Side-chain substitutions in a minibinder against an NlpC/P60 domain-containing protein

The target is an NlpC/P60 domain-containing protein from unclassified Alphaproteobacteria, or possibly one domain of it: MALDPRLNAYREDLADARLRGRVTARRFVEGRPARVIAGRIPVRRAPAAEAPLDTYYHYGEPVLVFETAGGWAWCQSLEDGYVGYIDESQAYAEPDMKSPPADFLPRHSAVVVAERGIVTRGSEYARLDTGEFVPFGCLSEEPPRSPDLVAAAERYLGCPYLWGGTNFFGLDCSGLVQNAFRDLGIIVLRDTDMQRDTLGEIVAVGSAAELRRGDLLYPAGHVLIYAGNGEVIHASDGTMSVRRQALAEFMAGRGFEMASFVVRRHPAAALNPGGTAPSSRRGRARGDAR

The starting design is a minibinder of 92 residues: MIFKAYQDMRPEVLVRILERRGVEVLDDLDEILDPDSDLGELRIRLPEGVVVIPAAKTFRGVVRLMLNPDDIEISEENKAVLFKIVHDELNA

Folding the sequences together gives this model.
Amino acid sequence: MALDPRLNAYREDLADARLRGRVTARRFVEGRPARVIAGRIPVRRAPAAEAPLDTYYHYGEPVLVFETAGGWAWCQSLEDGYVGYIDESQAYAEPDMKSPPADFLPRHSAVVVAERGIVTRGSEYARLDTGEFVPFGCLSEEPPRSPDLVAAAERYLGCPYLWGGTNFFGLDCSGLVQNAFRDLGIIVLRDTDMQRDTLGEIVAVGSAAELRRGDLLYPAGHVLIYAGNGEVIHASDGTMSVRRQALAEFMAGRGFEMASFVVRRHPAAALNPGGTAPSSRRGRARGDAR
Amino acid sequence: MIFKAYQDMRPEVLVRILERRGVEVLDDLDEILDPDSDLGELRIRLPEGVVVIPAAKTFRGVVRLMLNPDDIEISEENKAVLFKIVHDELNA
């Protein structure tokens, strides 16, 4: 069985040395550790600006770089394993890089603290490995956790749809699932087919009444999160947004039956009652005047 | 050790995006932080009312706006408007 090249770095001319004996390639190299320093970087299928965009890497994401050529780096994420090409001018493949803060840091961007406990003018700061100082109160050692998968997904309601998107300003269907699981502290695979084939356990469901809150429904080329009470949450390419929708309405609009879905159930999707509630303690009240 | 950032953006970037789309920004960029504080806020007017976006001095003293929905009291309607505006400008 051939290894998936989206999750295993190999080509006919070059492969990750960890794949020796499992793939055929002219050369094998060890990947060099690096991290992403731009807020987000498109990950493309080929080393060309017009190549299909598959996903994004985000600020601080650890990657392995296997080759740099022609302004492109061929990489694999050490978080979800995704392989692709990034424009090397927008990212650096080394820990000693000096860079200014990105204009935009997506949720779940990682920063590396080199030193903490630095007090000046009564405030604690951390020094980042980039040499920059930030107030320590603006960082979290652990990401906020939602009570369950559905509560995590609800955070993204109203967010715009974007093919390949992985953050609040653009998500696709599997990117929504990936981000919701990240809010539970769980890393899952990036693409819909990968999730459909591996995430949690398959559940035989003969009717919608057998679904449980947090079940994942995978029809061809899509995924929805069952929210309970006959409703789903999904990043809809129909409305170009993350939305809540009656499952029956979605099925009728597509001519789907329950057999149209692979249903996945992850044990952690409903078993995180101690998670951090998704409420703002720093924000002030909403709109006041009309 | 590794820490996770909340979603954030430089104020001058967000304000430029908002003003291109005709969104009223109620505070001056020079006055986002509370006096003698690393913390502050930026107020904007959206269709369902005023939204208050938390601000903090981070990366080398750079002020950043906290755009994580968990940190903002915002209606679903205003959230959708705000995030769509940013989406369109970032991906134009």
């Amino acid at each position: 069985m051939a290894l998936d090249p989206r999750l295993n770095a190999y080509r006919e001319d070059l492969a990750d040395a960890r794949l020796r004996g499992r793939v055929t390639a002219r050369r094998f190299v060890e990947g060099r550790p690096a991290r992403v320093i731009a807020g987000r970087i498109p990950v493309r299928r080929a080393p060309a600006a017009e190549a299909p965009l598959d996903t994004y890497y985000h600020y601080g994401e650890p990657v392995l770089v296997f080759e740099t050529a022609g302004g492109w780096a061929w990489c694999q994420s050490l978080e979800d394993g995704y392989v692709g090409y990034i424009d090397e001018s927008q990212a650096y493949a080394e820990p000693d890089m000096k860079s200014p803060p990105a204009d935009f840091l997506p949720r779940h961007s990682a920063v590396v603290v080199a030193e903490r406990g630095i007090v000046t003018r009564g405030s604690e700061y951390a020094r980042l490995d980039t040499g920059e100082f930030v107030p320590f109160g603006c960082l979290s050692e652990e990401p906020p956790r939602s009570p369950d998968l559905v509560a995590a997904a609800e955070r993204y309601l109203g967010c715009p749809y974007l093919w390949g998107g992985t953050n609040f300003f653009g998500l696709d269907c599997s990117g929504l699932v990936q981000n919701a699981f990240r809010d539970l502290g769980i890393i899952v695979l990036r693409d819909t087919d990968m999730q459909r084939d591996t995430l949690g356990e398959i559940v035989a469901v003969g009717s919608a009444a057998e679904l449980r809150r947090g079940d994942l429904l995978y029809p061809a080329g899509h995924v929805l999160i069952y929210a309970g009470n006959g409703e789903v949450i999904h990043a809809s390419d129909g409305t170009m947004s993350v939305r809540r929708q009656a499952l029956a309405e979605f099925m009728a609009g597509r001519g789907f039956e329950m057999a149209s879905f692979v249903v996945r159930r992850h044990p952690a999707a409903a078993l995180n009652p101690g998670g951090t509630a998704p409420s703002s303690r720093r924000g002030r009240a909403r709109g006041d005047a009309r | 050790m590794i820490f996770k950032a909340y979603q954030d953006m430089r104020p001058e970037v967000l304000v430029r995006i908002l003003e291109r789309r005709g969104v009223e920004v109620l505070d001056d960029l020079d006055e986002i932080l509370d006096p003698d504080s690393d913390l502050g806020e930026l107020r904007i007017r959206l269709p369902e009312g005023v939204v208050v976006i938390p601000a903090a001095k981070t990366f080398r003293g750079v002020v950043r706006l906290m755009l994580n929905p968990d940190d903002i009291e915002i209606s679903e309607e205003n959230k959708a408007v705000l995030f769509k505006i940013v989406h369109d400008e970032l991906n134009a």

All structures and binding effects here are computed, and none is measured in an experiment. In the starting model, the binder's first strand pairs with the target strand running from Ser109 to Val113, and the loop that follows lies along target residues Asp103 to Arg107. The binder's third helix rests on the target loops bearing Pro160, Phe168 and Phe169, while its central strands and loops reach target Val134 and Arg155. Each candidate makes one substitution in the best design so far and is compared with it.

The first candidate carries Gln7Asp. Binder Gln7, in the loop after the first strand, lies against target Phe104, Pro106, Arg107, Phe168 and Phe169. Predicted affinity is lower, so glutamine stays. The aspartate hydrogen bonds to the backbone of Arg107 but no longer touches Phe104 or Phe169. A short, charged side chain probably suits these aromatic neighbors less well than a longer, neutral one.

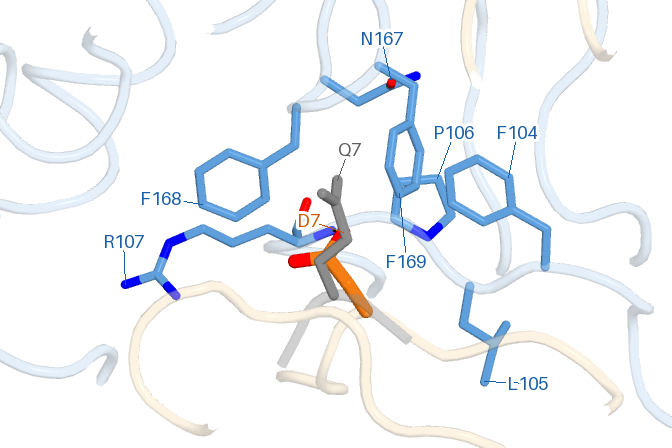
Gln7Asp is shown with the old side chain in gray, the new one in orange, and target residues, including Phe104, Arg107, Phe168 and Phe169, in blue. Only one of the repeated predictions is pictured each time, with dashes for its possible hydrogen bonds; the text follows the consensus of the predictions, so the two can differ.

In the same binder loop, Met9Asn replaces a methionine that touches target Phe104. The substitution is predicted to be harmful and is set aside. Asparagine finds no lasting contact, and binder Met1 and Asp8 lose their backbone hydrogen bonds to the target. The nonpolar methionine may help seat this whole stretch of chain.

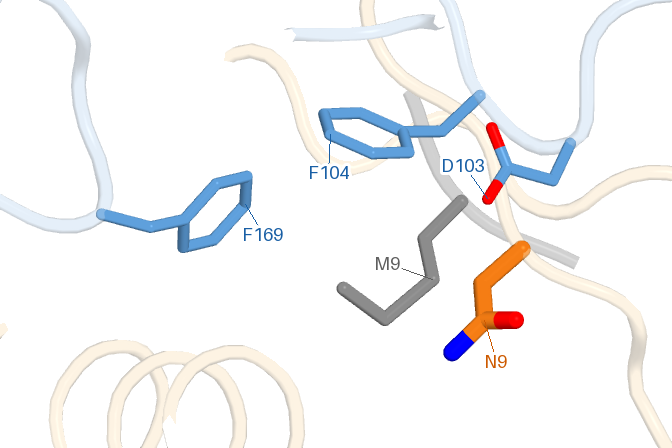
Met9Asn is shown beside target Asp103, Phe104 and Phe169.

Lys4Glu reverses a charge in the binder's first strand. The lysine forms a salt bridge with target Glu79, touches His108 and shares a backbone hydrogen bond with Ser140. The change is expected to reduce affinity, and lysine is kept. The glutamate contacts target Cys138 and Ser140 and pairs with Arg145, but it also lies near the negative Asp183. The binder shifts, with its Met1 replacing its Phe3 as the backbone partner of target Val111. This altered strand register and the charge repulsion may outweigh the new salt bridge.

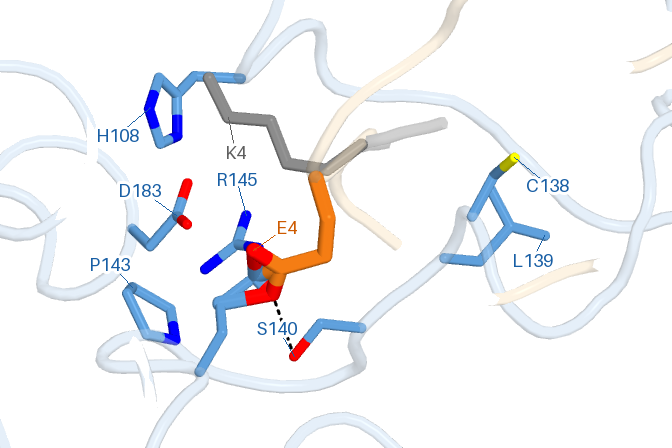
Lys4Glu is shown with target His108, Cys138, Ser140, Arg145 and Asp183.

Gly61Leu adds a side chain in the binder's fourth strand, where the glycine has no persistent contact with the target. Predicted affinity is much lower, and glycine remains. The variant cannot be placed reliably on the target, so contacts offer no explanation. The binder's own fold may need glycine's small size or unusual backbone angles here.

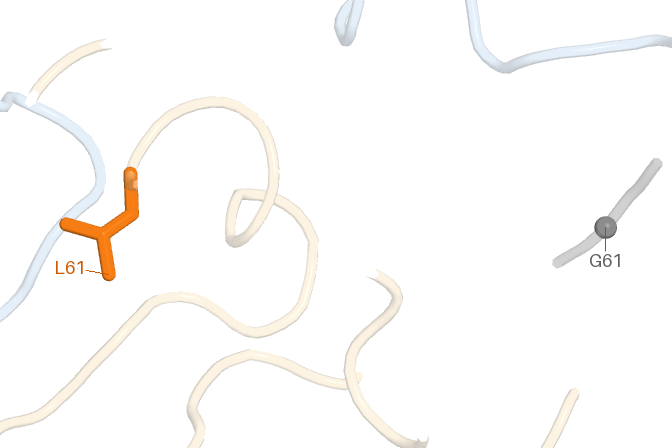
Gly61Leu is overlaid on the earlier design's pose, with no target residue near enough to draw.

Leu67Trp enlarges a binder loop residue that rests against target Phe169. The substitution is predicted to be harmless but brings no clear gain, so it is not adopted. Tryptophan touches the same ring, while binder Arg10 loses a hydrogen bond to the backbone of target Pro101. The added bulk apparently finds nothing more to cover.

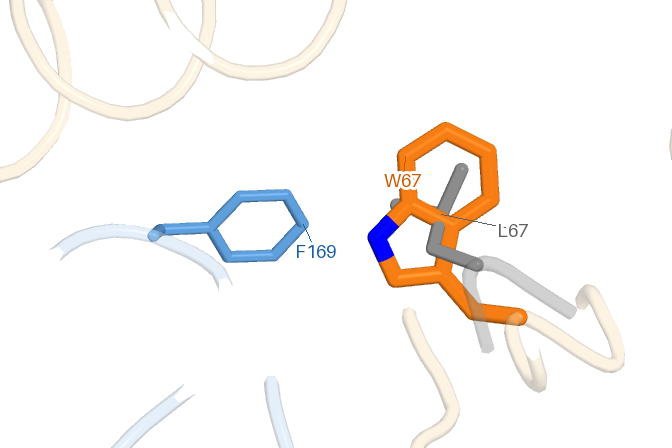
Leu67Trp is shown next to target Phe169.

Thr58Val exchanges a hydroxyl for a methyl group in the binder's third strand, where threonine touches target Val134. This is predicted to be helpful, and the candidate becomes the best design so far. Valine contacts target Tyr125, Phe133 and Pro135 as well as Val134. Because threonine and valine are nearly the same shape, the likely cause is a better match between a wholly nonpolar side chain and a hydrophobic patch. Contacts elsewhere also adjust, with binder Gln7 leaving target Phe104 and binder Ala5 reaching target Leu105.

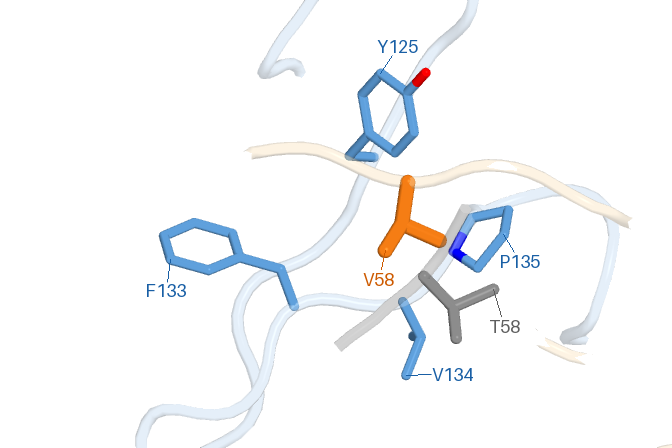
Thr58Val is shown with target Tyr125, Phe133, Val134 and Pro135, with the old binder overlaid on the new pose.

With Val58 in place, the next candidate repeats Gln7Asp. The glutamine's contacts now include target Arg107, Phe168 and Phe169. Predicted affinity is again lower, and the substitution is dropped. As before, aspartate bonds to the Arg107 backbone and loses Phe169. The same result in both backgrounds suggests that this hydrogen bond does not repay the lost aromatic contact.

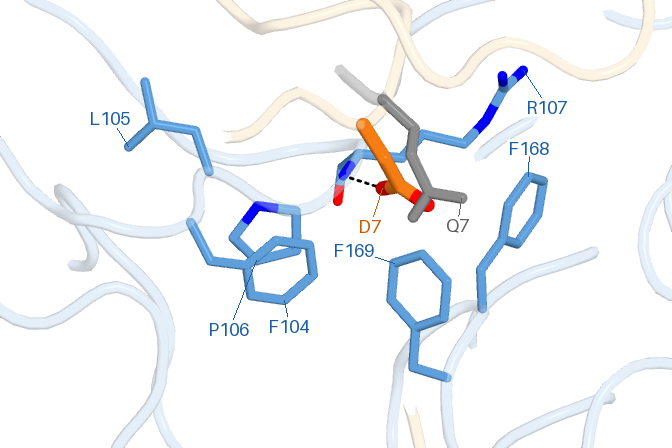
Gln7Asp is shown among target Phe104, Pro106, Arg107, Phe168 and Phe169.

Gln7Lys puts a long, positive side chain in place of the same glutamine, next to target Arg107, Phe168 and Phe169. It is expected to reduce affinity greatly, so glutamine is retained. Lysine leaves those neighbors to form a salt bridge with target Glu132, along with packing and a backbone hydrogen bond at Leu105. Both charged replacements give up Phe169, which suggests that neutral glutamine is better able to stay against the aromatic cluster.

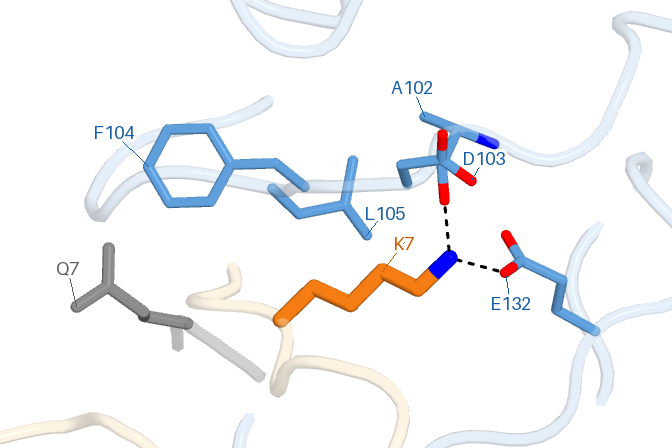
Gln7Lys is shown with target Phe104, Leu105 and Glu132, with the old binder superimposed on the new pose.

Lys79Ile alters the binder's third helix, where lysine donates hydrogen bonds to the backbone of target Arg155 and Leu157. The change is predicted to be very harmful and is not kept. No dependable bound arrangement emerges. The lysine probably caps carbonyl groups at the end of a target helix, a role that isoleucine's hydrocarbon side chain cannot fill.

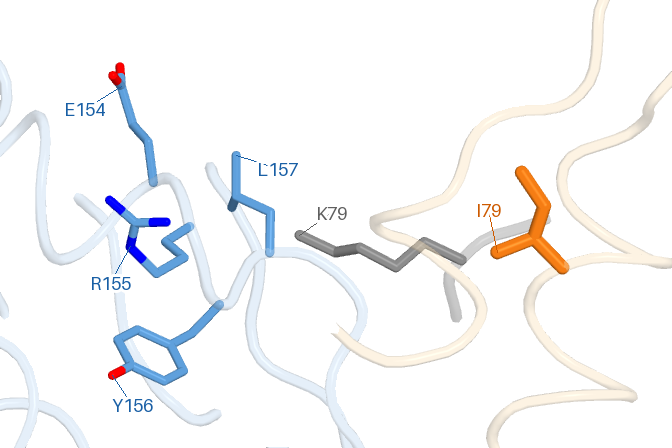
Lys79Ile is shown near target Glu154, Arg155, Tyr156 and Leu157.

Phe3Leu removes a ring from the binder's first strand. The phenylalanine pairs through its backbone with target Val111 and nestles among Val113, Phe136, Leu139, Ser140 and Glu141. Predicted affinity is about the same, and the best design so far keeps Phe3. Leucine preserves all these contacts, so hydrophobic bulk seems to matter more here than aromatic character.

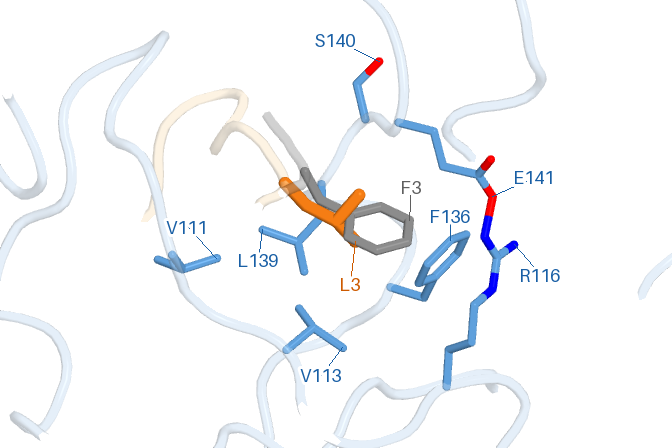
Phe3Leu is shown with target Val111, Val113, Phe136 and Leu139.

Tyr6Ile changes a binder loop residue that spreads across target Cys138, Leu139, Ser140, Pro144 and Arg286. A large reduction in affinity is expected, and tyrosine stays. The variant's position on the target is too uncertain for new contacts to be read. A compact, branched side chain plausibly cannot span the surface that the flat ring covers.

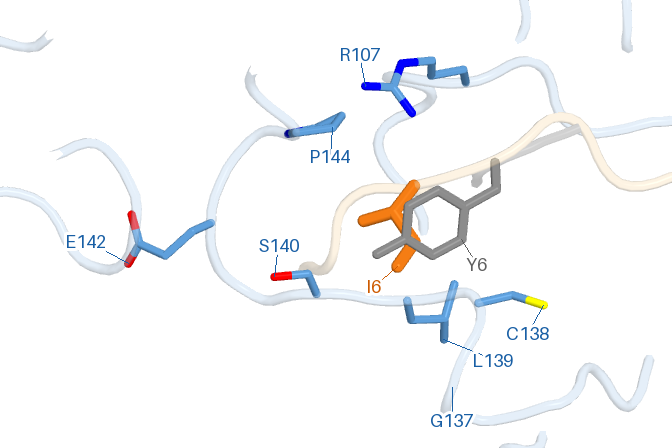
Tyr6Ile is shown beside target Cys138, Leu139, Ser140 and Pro144.

Farther along that loop, Arg10Tyr replaces an arginine that lies against target Asp103 and shares a backbone hydrogen bond with it. Predicted affinity is far lower, so arginine is kept. The model yields no trustworthy complex. Arg10 forms a salt bridge with Asp103 in the starting design, so a flexible, positive side chain may suit this acidic spot better than a neutral ring.

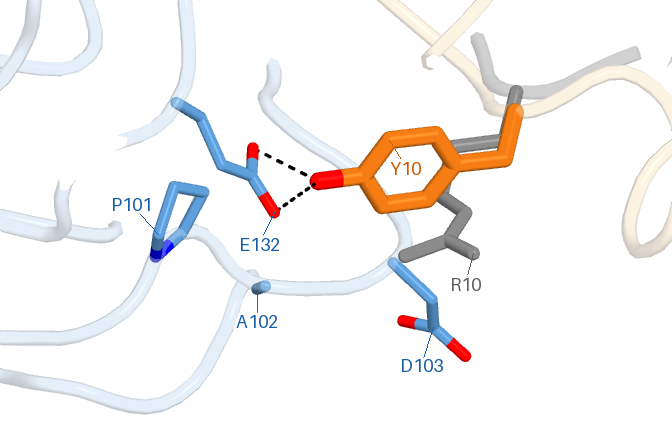
Arg10Tyr is shown with target Pro101, Ala102, Asp103 and Glu132.

Pro69Arg falls in the binder loop before the third helix, where proline touches target Phe168. It is predicted to be strongly harmful and is discarded. The binding geometry is unresolved, leaving the cause uncertain. Losing proline may loosen the loop, and arginine would bring a positive charge toward target Arg155.

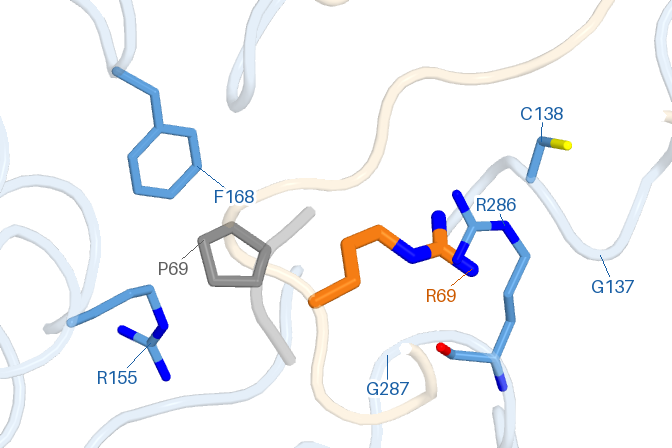
Pro69Arg is overlaid on the earlier design's pose, near target Cys138, Arg155, Phe168 and Arg286.

Met1Phe changes the binder's first residue, whose backbone hydrogen bonds to that of target Val113. Predicted affinity is much lower, and methionine remains. Phenylalanine keeps the backbone bond, and the only contact lost is between binder Ala80 and target Gly158. The contacts do not account for so large an effect.

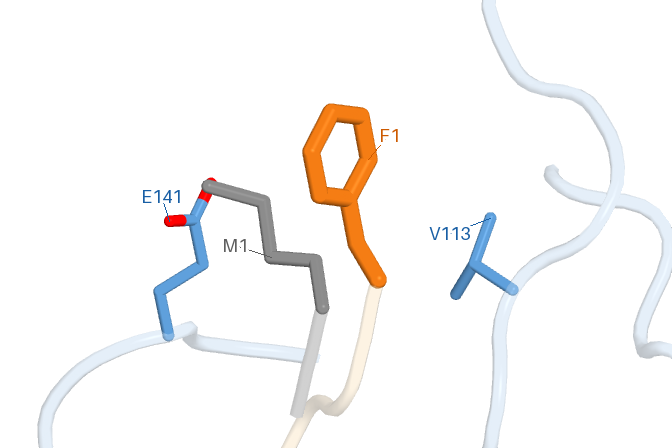
Met1Phe is shown next to target Val113 and Glu141.

Asp8Gln lengthens and neutralizes a binder loop residue that touches target Leu105 and pairs with its backbone. The substitution is expected to enhance affinity and is carried forward with Val58. Glutamine keeps the Leu105 contacts and adds a hydrogen bond to the backbone of target Cys138, while binder Gln7 regains target Phe104. The benefit probably comes from glutamine's longer reach and its amide, which can donate a hydrogen bond where a carboxylate cannot.

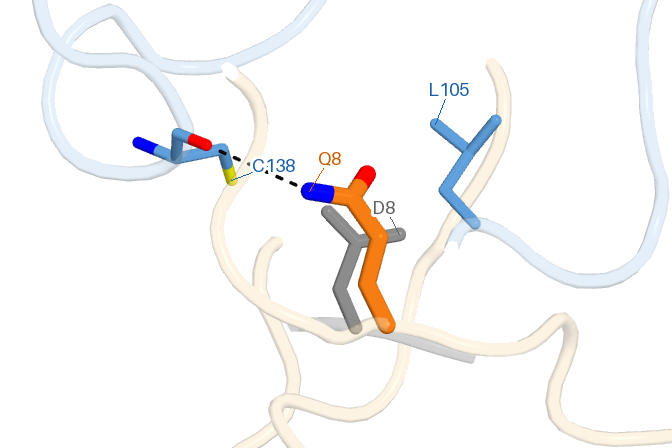
Asp8Gln is shown with target Leu105 and Cys138.

Asn68Asp introduces a negative charge at a binder loop position where asparagine hydrogen bonds to target Arg107. Predicted affinity is higher, and the substitution joins Val58 and Gln8. Aspartate forms a salt bridge with Arg107 and touches target Phe168, and binder Asp70 now pairs with Arg107 too. Adding a complementary charge with almost no change in shape probably strengthens an interaction that is already well placed.

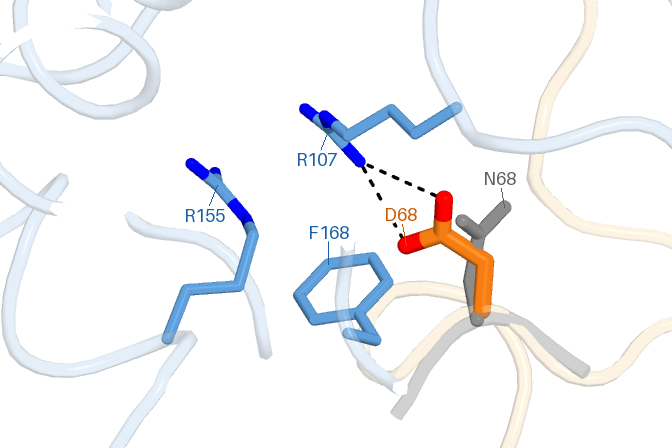
Asn68Asp is shown with target Arg107, Arg155 and Phe168.

The best design overall combines Asp8Gln, Thr58Val and Asn68Asp, and its predicted affinity is far higher than that of the starting design, with a confidently modelled interface. Its sequence is: MIFKAYQQMRPEVLVRILERRGVEVLDDLDEILDPDSDLGELRIRLPEGVVVIPAAKVFRGVVRLMLDPDDIEISEENKAVLFKIVHDELNA

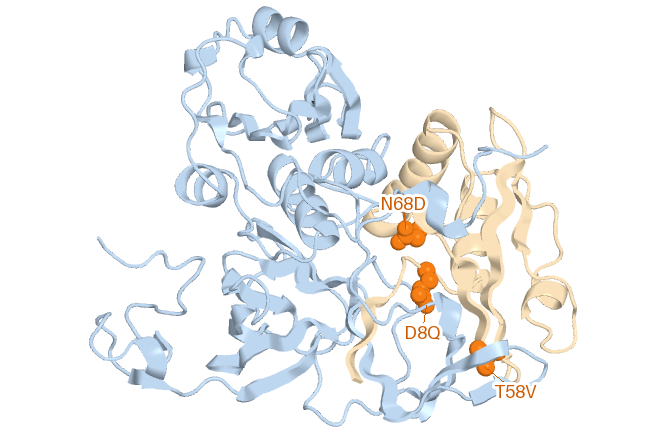
The whole final complex is shown with the target in pale blue, the binder in pale orange, and the side chains that differ from the start as orange spheres.

Against this target, the predictions favor a binder that pairs its first strand with target Ser109 to Val113 and follows the neighboring loop closely. On the binder, that means Met1, a bulky hydrophobic residue such as phenylalanine or leucine at position 3, Lys4 and the broad ring of Tyr6. It also means neutral glutamines at positions 7 and 8, nonpolar Met9 against target Phe104, and positive Arg10 beside target Asp103.

Elsewhere on the binder, the predictions favor a small nonpolar residue at position 58 for the patch around target Val134, an acid at 68 for target Arg107, proline at 69 against target Phe168, and lysine at 79 for the target backbone at Arg155 and Leu157. Binder Phe83, Val86, His87 and Leu90 also cover target Phe169, although no candidate tests them. The models argue against aspartate or lysine at binder position 7, glutamate at 4, a short polar residue at 9, isoleucine at 6 or 79, the aromatic replacements tried at 1 and 10, leucine at 61 and arginine at 69. A new salt bridge is predicted to help at position 68, where it builds on an existing contact, but not at positions 4 or 7, where the side chain abandons its original partners.